Designing a minibinder against a YruB family glutaredoxin

The target was a YruB family glutaredoxin, or possibly one domain of it.

Target sequence: MQHPKIQIYTTPSCPWCKKAKSYFRELGIDFKEIDVSKDQKAAEELVRKTHQMGVPVIQIGNQYVIGFDKNKIERLLGIN

Starting binder sequence: MSIEELKKEAKRLLKKKNRKEKLEAYKELQGMKERLMDSGDDSDENQEKYNAIMEFSKVLYERIMRSKD

Computed backbone of the complex, before any changes:
Amino acid sequence: MQHPKIQIYTTPSCPWCKKAKSYFRELGIDFKEIDVSKDQKAAEELVRKTHQMGVPVIQIGNQYVIGFDKNKIERLLGIN
Amino acid sequence: MSIEELKKEAKRLLKKKNRKEKLEAYKELQGMKERLMDSGDDSDENQEKYNAIMEFSKVLYERIMRSKD
Repeated sequence: MQHPKIQIYTTPSCPWCKKAKSYFRELGIDFKEIDVSKDQKAAEELVRKTHQMGVPVIQIGNQYVIGFDKNKIERLLGIN
Repeated sequence: MSIEELKKEAKRLLKKKNRKEKLEAYKELQGMKERLMDSGDDSDENQEKYNAIMEFSKVLYERIMRSKD
């Protein structure tokens, strides 16, 4: 099954980043984890795209979901 | 702090007019966010509060970017 590109912007101390990763694993959906504490370019992109510095941010294709918002993620993925 | 109390406080912070006060308000929002993260309480209620702070931070950040003074 093909799905859009999924990246999760995280930090090591973020409990809701952990929940977001677990959610995608339970669905069997592959994702790339981007640790913004170790990647300044990724941190800058996060701010440029979302206008804020917090994590998690879930990128689905060209869309960025601020925070672990399960309802919004499911709408973007077409899941009920 | 309830989600309603958090929204009320964030609304107060969003009313700051000059750039210096907006930057101070932004720092205060980050402090609120850090306290939620450090609480160890990962309940759905606290997740909602955390997400709300990030959305308010976005709004304030955008206002700061537009502000010259």

Every structure and every effect on binding described here was predicted by computation, and none was measured.

The first candidate carried the binder mutations Y50F, E55Q and S57G, and it scored below the starting design. Binder Tyr50 had rested against target Trp16 and hydrogen-bonded to the backbone of target Val55, while Glu55 lay against target Ile66 and Ser57 only grazed the target. Phenylalanine lacks tyrosine's hydroxyl, and glycine tends to loosen a helix, so either could have hurt. No reliable pose emerged to tell them apart, and the starting design remained the current lead.

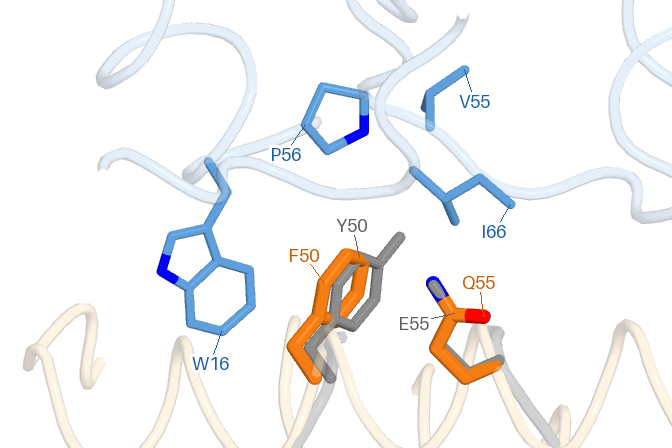
Y50F and E55Q near target Trp16, Val55 and Ile66, with old side chains in gray, new ones in orange and target residues in blue. In every panel, a dashed line is a polar contact in that particular model; the text goes by what most predictions agree on, which may be fewer bonds.

Y26H, K33A and Q47K together scored far below the current lead. Binder Tyr26 and Lys33 had made only faint contact around target Met53, but Gln47 had packed against target Trp16 and Phe68 and hydrogen-bonded to the latter's backbone. A charged lysine may have been unwelcome between those aromatic rings, although the complex was too uncertain to show it.

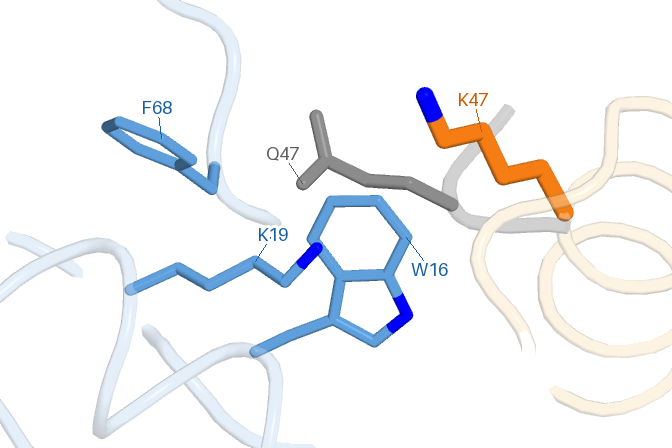
Q47K beside target Trp16, Lys19 and Phe68.

With Y26F, Q47M and Y50H, the design scored above the current lead and replaced it. Binder Phe26 settled against target Met53, which the tyrosine had only brushed. Met47 kept the packing on target Trp16 and Phe68, and His50 stayed on Trp16, but both positions gave up their hydrogen bonds to the target backbone. Elsewhere, binder Met37 gained contact with target Cys14 and Trp16, and binder Asp42 with target Pro15. Better nonpolar packing plausibly outweighed the lost bonds, though the credit belonged to the three mutations jointly.

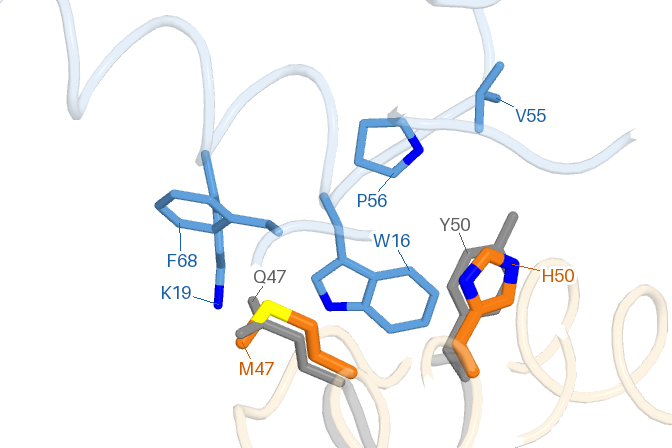
Q47M and Y50H among target Trp16, Val55 and Phe68.

The next candidate, L36R, D44A and E62A, scored far below the current lead and gave no dependable pose. Binder Leu36 and Asp44 had been at the fringe, near target Trp16 and Lys19 respectively. Glu62, however, had both packed against and hydrogen-bonded to target His51. Alanine is too short and nonpolar to do the same, making this the most evident loss.

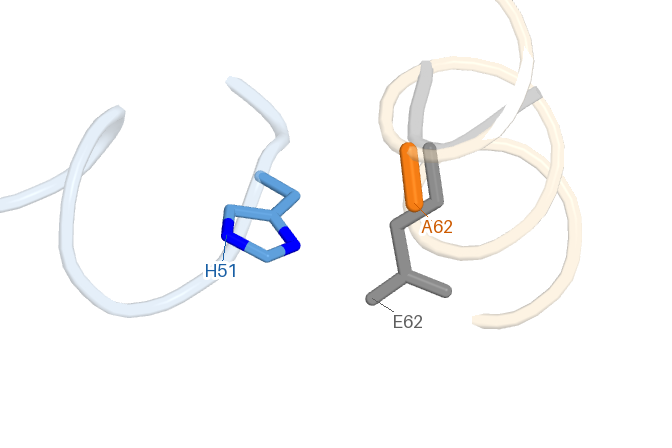
E62A beside target His51.

Combining F26Y, K33I and E62A also gave a design that scored far below the current lead. Its placement on the target was unresolved. The mutations returned a hydroxyl to the binder ring that lay on target Met53, put a branched side chain near target Gly54, and again removed the glutamate that held target His51. Two poor results with E62A cast suspicion on it without isolating it.

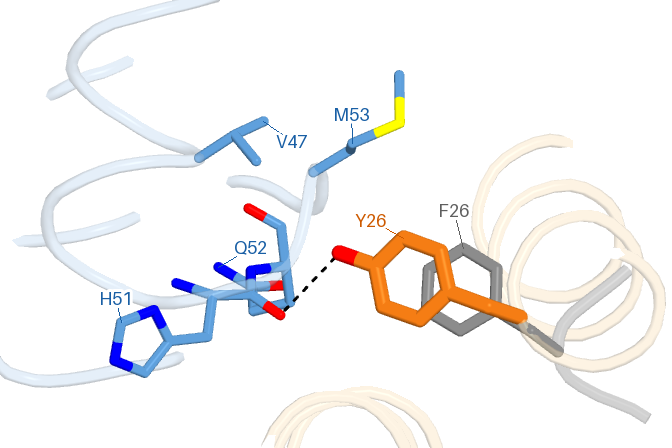
F26Y near target His51, Gln52 and Met53.

Q30R, H50K and F56Y scored far below the current lead, with no trustworthy model of the complex. Binder Gln30 had lain against target Met53 and His50 against target Trp16, whereas Phe56 had no consistent target contact. Two long, positively charged side chains thus replaced residues that touched largely nonpolar groups, and the cost of shielding those charges from water may have contributed.

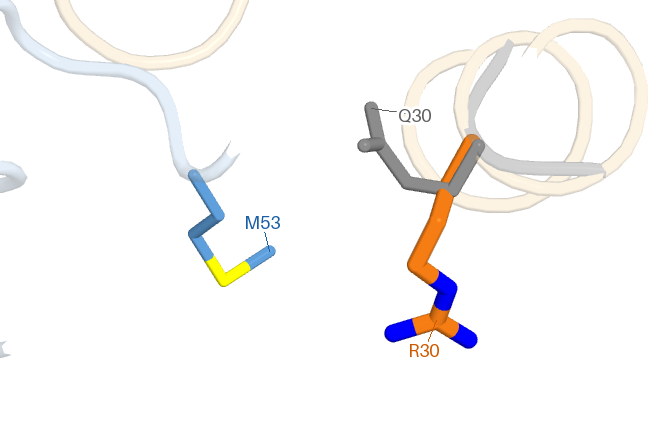
Q30R beside target Met53, with the variant overlaid on the earlier design's pose.

A candidate bearing F26Y, Y61K and E62R scored far below the current lead. Binder Tyr61 had covered target Val47 and His51, with Glu62 holding the same histidine. Lysine offers no flat ring for packing, and arginine reverses the glutamate's charge, so the grip on His51 was probably disturbed twice over. The tyrosine at binder position 26 could also have affected target Met53, but no firm pose was available to check.

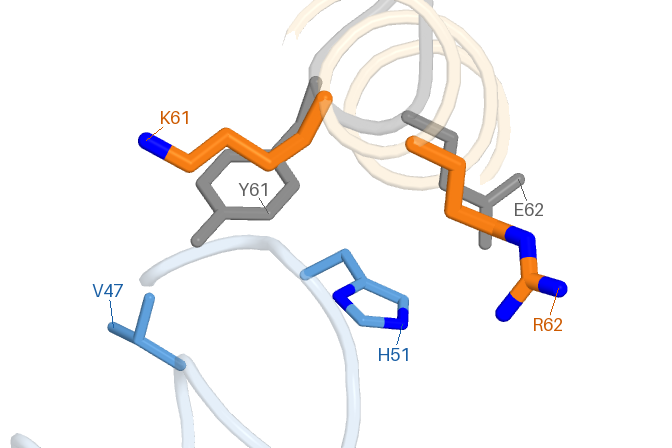
Y61K and E62R next to target Val47 and His51.

When S43Q, M54T and K58L were introduced, the design scored far below the current lead and could not be placed with confidence. Binder Ser43 had been peripheral, but Met54 had sat at the center of the interface, against target Gln52, Gly54, Val55 and Ile66. Lys58 had lain alongside, on target Gln52 and Ile66. Threonine and leucine are shorter than the residues they replaced and may have left this surface uncovered.

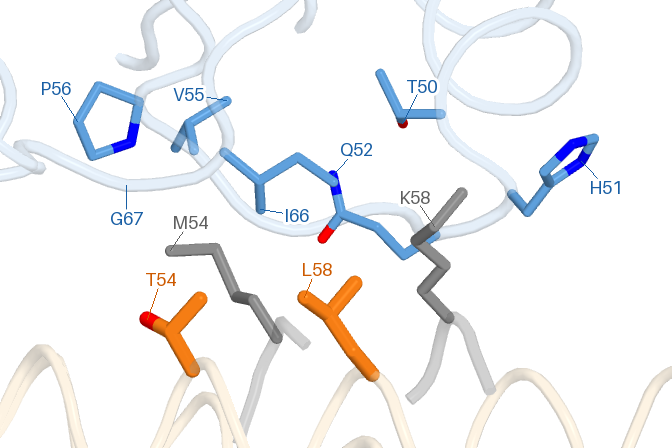
M54T and K58L facing target Gln52, Val55 and Ile66.

F26W, M47L and H50R produced a candidate that scored far below the current lead. Binder Phe26 had fitted against target Met53, Met47 against Trp16 and Phe68, and His50 against Trp16. The first two mutations kept a hydrophobic character but changed size or branching, and the third exchanged a compact ring for a long cation. Shape may have mattered as much as hydrophobicity, though the lack of a settled pose left this a conjecture.

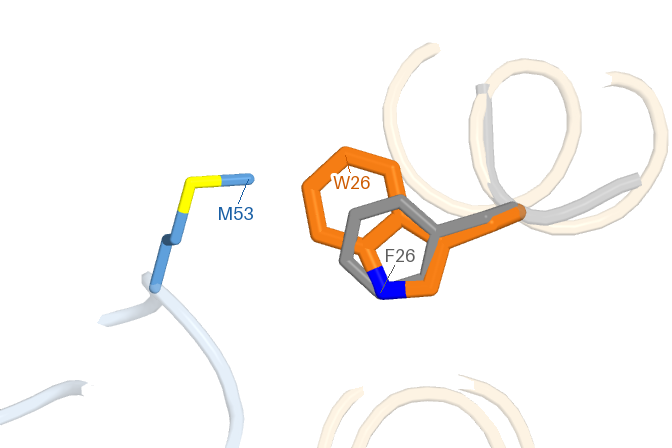
F26W beside target Met53, with the variant superimposed on the earlier design's pose.

The mutations N46R, M47K and K58E scored far below the current lead, and the binding mode was again uncertain. Binder Asn46 and Met47 had both touched target Trp16, so the candidate crowded two positive charges around one ring. Glutamate also shortened the binder side chain that had stretched across target Gln52 and Ile66, and reversed its charge. Either disturbance could have accounted for the result.

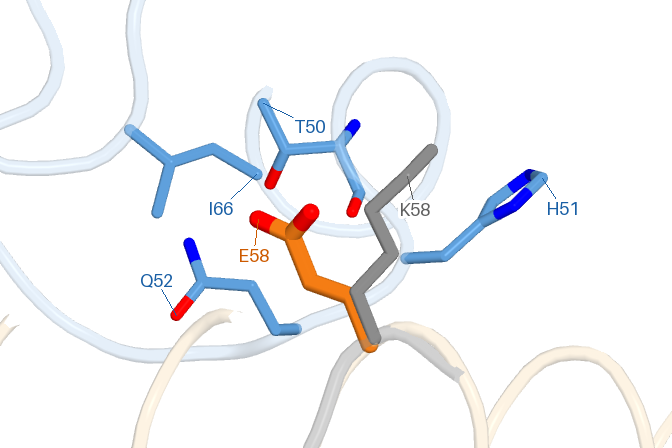
K58E near target Gln52 and Ile66, with the variant overlaid on the earlier design's pose.

M37V, E55Q and M65L scored above the current lead, and all three were carried forward. Binder Leu65 packed against target His51, where the methionine had found no steady partner, and binder Asp44 formed a salt bridge with target Lys19. Other contacts thinned. Val37 only skimmed target Ser13 and Pro15, whereas Met37 had pressed on Cys14, Pro15 and Trp16, and binder Gln55 and Lys58 both eased off target Ile66. The new contacts may have compensated. Because E55Q was tolerated here, it seemed a less likely cause of the first candidate's result.

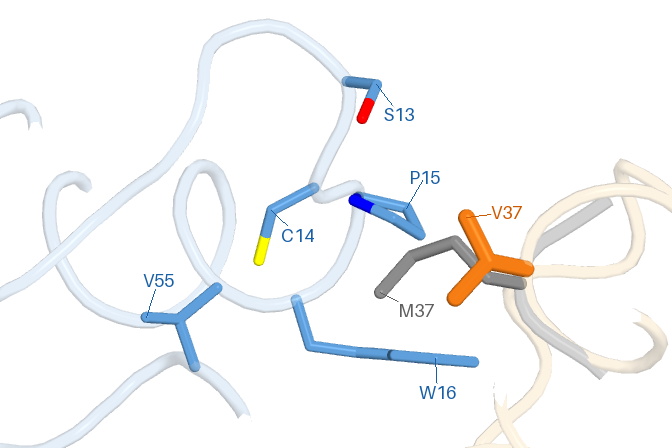
M37V near target Ser13, Cys14, Pro15 and Trp16.

With N46L, N51E and M54W, the candidate scored far below the current lead and had no well-defined pose. Binder Asn46 had touched target Trp16, Asn51 had lain on target Gly67, and Met54 had reached across target Gly54, Val55 and Ile66. Glycines let a partner come close to the backbone, and a large, rigid tryptophan may have prevented that approach. Glutamate also brought a negative charge into the neighborhood of target Asp69.

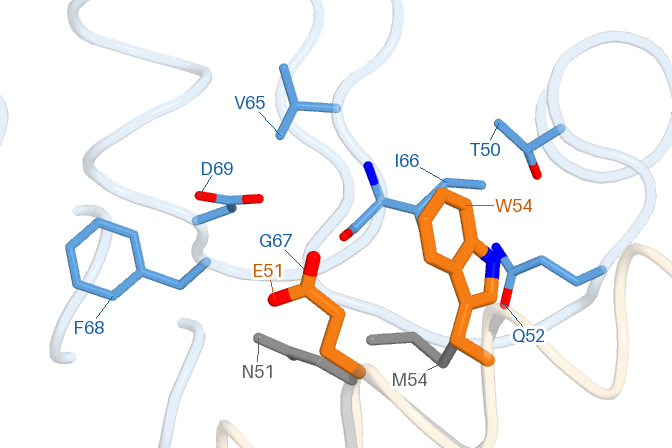
M54W and N51E near target Ile66, Gly67 and Asp69, with the variant superimposed on the earlier design's pose.

D41M, E62D and L65V scored far below the current lead. Binder Asp41 had scarcely reached target Trp16, but Glu62 and Leu65 had both engaged target His51. Each of those two was replaced by a chemically similar residue one carbon shorter. No credible pose was obtained, yet the result suggested that reach mattered around His51 and that keeping the charge or hydrophobicity was not enough.

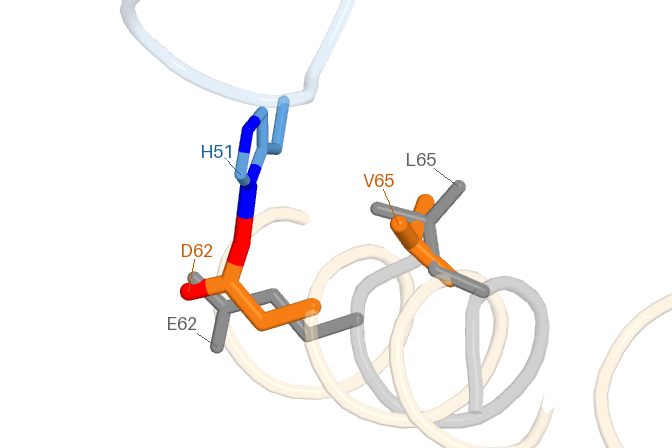
E62D and L65V beside target His51.

The combination D42Y, D44L and Y61E scored far below the current lead, leaving the complex ill-defined. Binder Asp42 had made backbone hydrogen bonds with target Trp16 and Lys19, and Asp44 had paired with the charge of Lys19. The candidate removed both acids from that end of the interface, and at the other end it removed the ring lying on target Val47 and His51. Damage at either site was plausible.

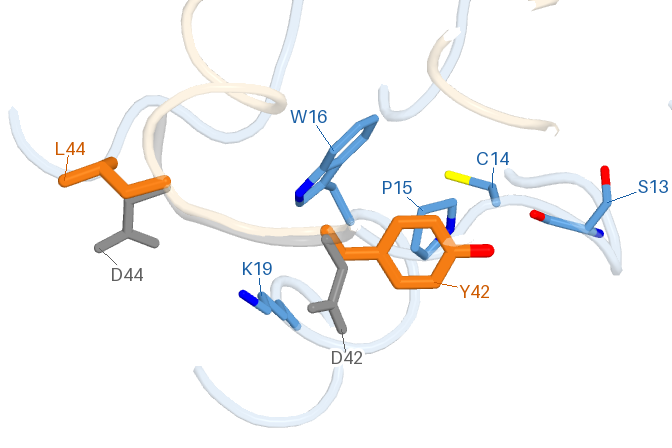
D42Y and D44L near target Pro15, Trp16 and Lys19, with the variant overlaid on the earlier design's pose.

Three leucines, introduced by N46L, M54L and K58L, scored far below the current lead and yielded no reliable pose. They replaced binder residues that had packed on target Trp16, on the central patch around Val55 and Ile66, and on Gln52, respectively. Position 54 had now fared poorly with a smaller, a larger and a similarly sized side chain. Methionine's flexible, unbranched chain may have suited this surface particularly well, although each substitution came with other mutations.

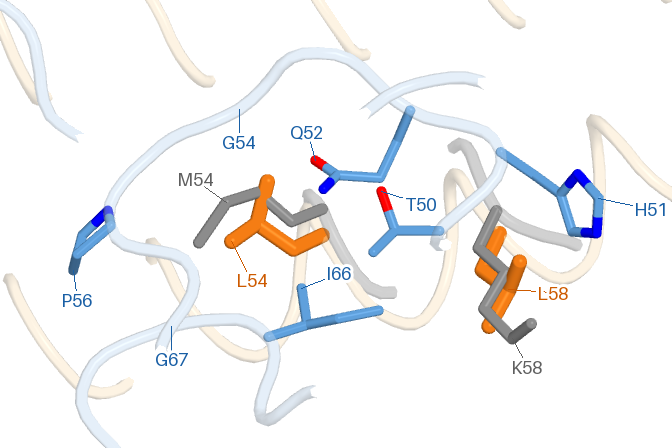
M54L and K58L facing target Gln52, Gly54 and Ile66.

D41E, S43D and D44E scored far below the current lead. Here the contacts could be compared. Binder positions 41 and 43 remained only marginally in touch with target Trp16, and Glu44 lost the salt bridge that Asp44 had made with target Lys19. Extra negative charge near the lysine was apparently no substitute for a well-placed carboxylate, but the contacts did not fully explain so large a drop.

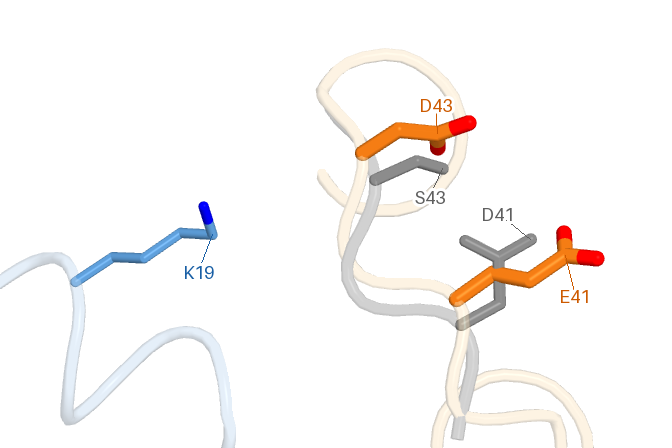
S43D and D41E near target Lys19.

The candidate with K33R, V37E and Q55K scored above the current lead and took its place. Binder Lys55 formed a salt bridge with target Asp69, where the glutamine had merely brushed Ile66. Arg33 packed on target Gly54, which the lysine had hardly reached, and Glu37 stayed at the margin near target Pro15. Binder Met54 also gained contact with target Gly67, and Lys58 returned to Ile66. The progression from glutamate through glutamine to lysine at position 55 was consistent with a preference for positive charge near Asp69, though no mutation was tested alone.

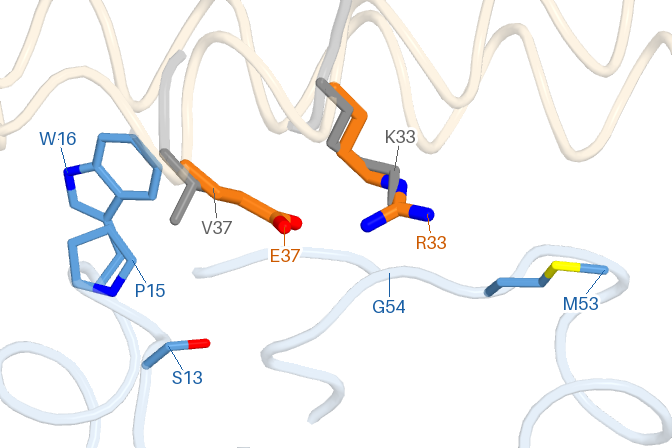
K33R and V37E near target Pro15, Met53 and Gly54.

E37S, N51G and K58Q scored far below the current lead. Binder Asn51 had packed on target Gly67 and hydrogen-bonded to the backbone of Phe68, whereas Gly51 made no lasting contact and may also have weakened its helix. Gln58 kept target Gln52 and gained a hydrogen bond to the backbone of target Thr50, but lost Ile66. Ser37 remained peripheral. The new bond evidently did not make up for what was given away.

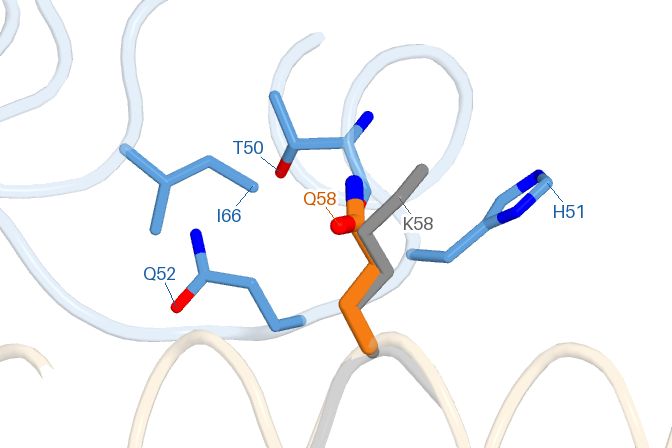
K58Q among target Thr50, Gln52 and Ile66.

A candidate with D41V, N51E and E62T scored far below the current lead. Much of its interface survived. Binder Val41 grazed target Trp16 as the aspartate had, and Glu51 kept both the packing on target Gly67 and the hydrogen bond to Phe68. Thr62 still hydrogen-bonded to target His51 but no longer packed against it, and binder Met54 slipped off Gly67. Reduced packing and an acid near target Asp69 were possible causes, though the contact changes were modest for such a fall.

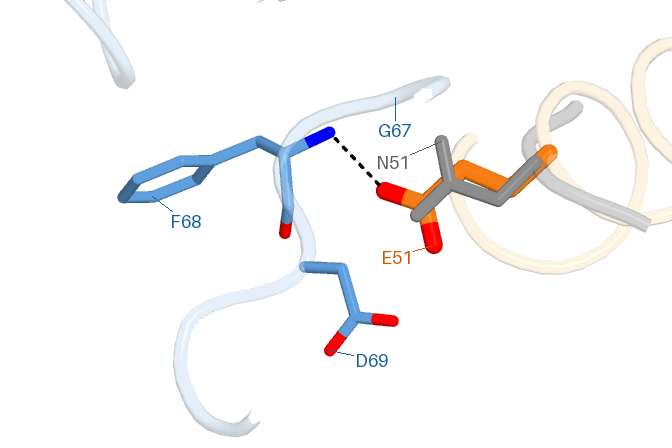
N51E beside target Gly67, Phe68 and Asp69.

The best design overall was therefore the one produced by K33R, V37E and Q55K. Relative to the start it carried Y26F, K33R, M37E, Q47M, Y50H, E55K and M65L. It scored far above the starting design, and its interface was predicted with confidence.

Final binder sequence: MSIEELKKEAKRLLKKKNRKEKLEAFKELQGMRERLEDSGDDSDENMEKHNAIMKFSKVLYERILRSKD

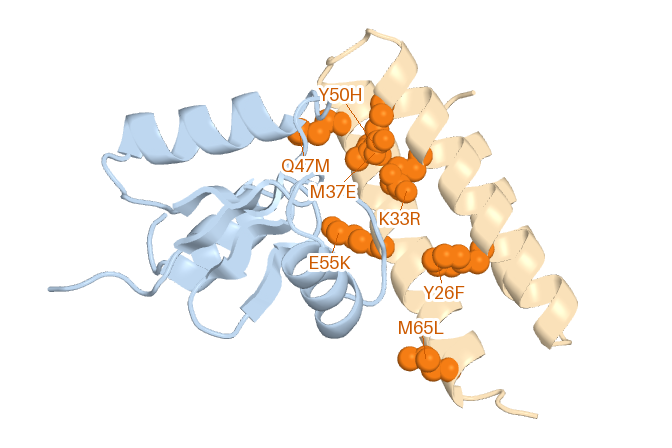
The whole final complex, with the target in pale blue, the binder in pale orange and the side chains that differ from the start as orange spheres.

For this target, the predictions favored a binder whose third helix covered three neighboring patches. Around target Trp16 and Phe68, they favored asparagine at binder position 46, a flexible hydrophobic methionine at 47 and a compact histidine ring at 50. In the center, they favored Asn51 against target Gly67 and the Phe68 backbone, the unbranched Met54 across target Gly54, Val55 and Ile66, and the long Lys58 over target Gln52 and Ile66. Around target His51, they favored an aromatic Tyr61 that also reached Val47, a Glu62 long enough both to pack and to hydrogen-bond, and a hydrophobic Leu65. Support came from binder Phe26 on target Met53, Arg33 on target Gly54, a positive Lys55 opposite target Asp69, and the loop residue Asp42 against target Trp16 and Lys19.

The predictions disfavored candidates that put lysine or arginine at binder positions 46, 47 or 50, replaced Met54 or Lys58, shortened the side chains around target His51, introduced glycine into the third helix, or altered the acids near target Lys19. Since every candidate combined several mutations, these preferences were inferences from groups of changes. Taken together, they pointed to side chains of the right length and shape for close packing, with charges placed at the edge of the interface where the target offered an opposite charge.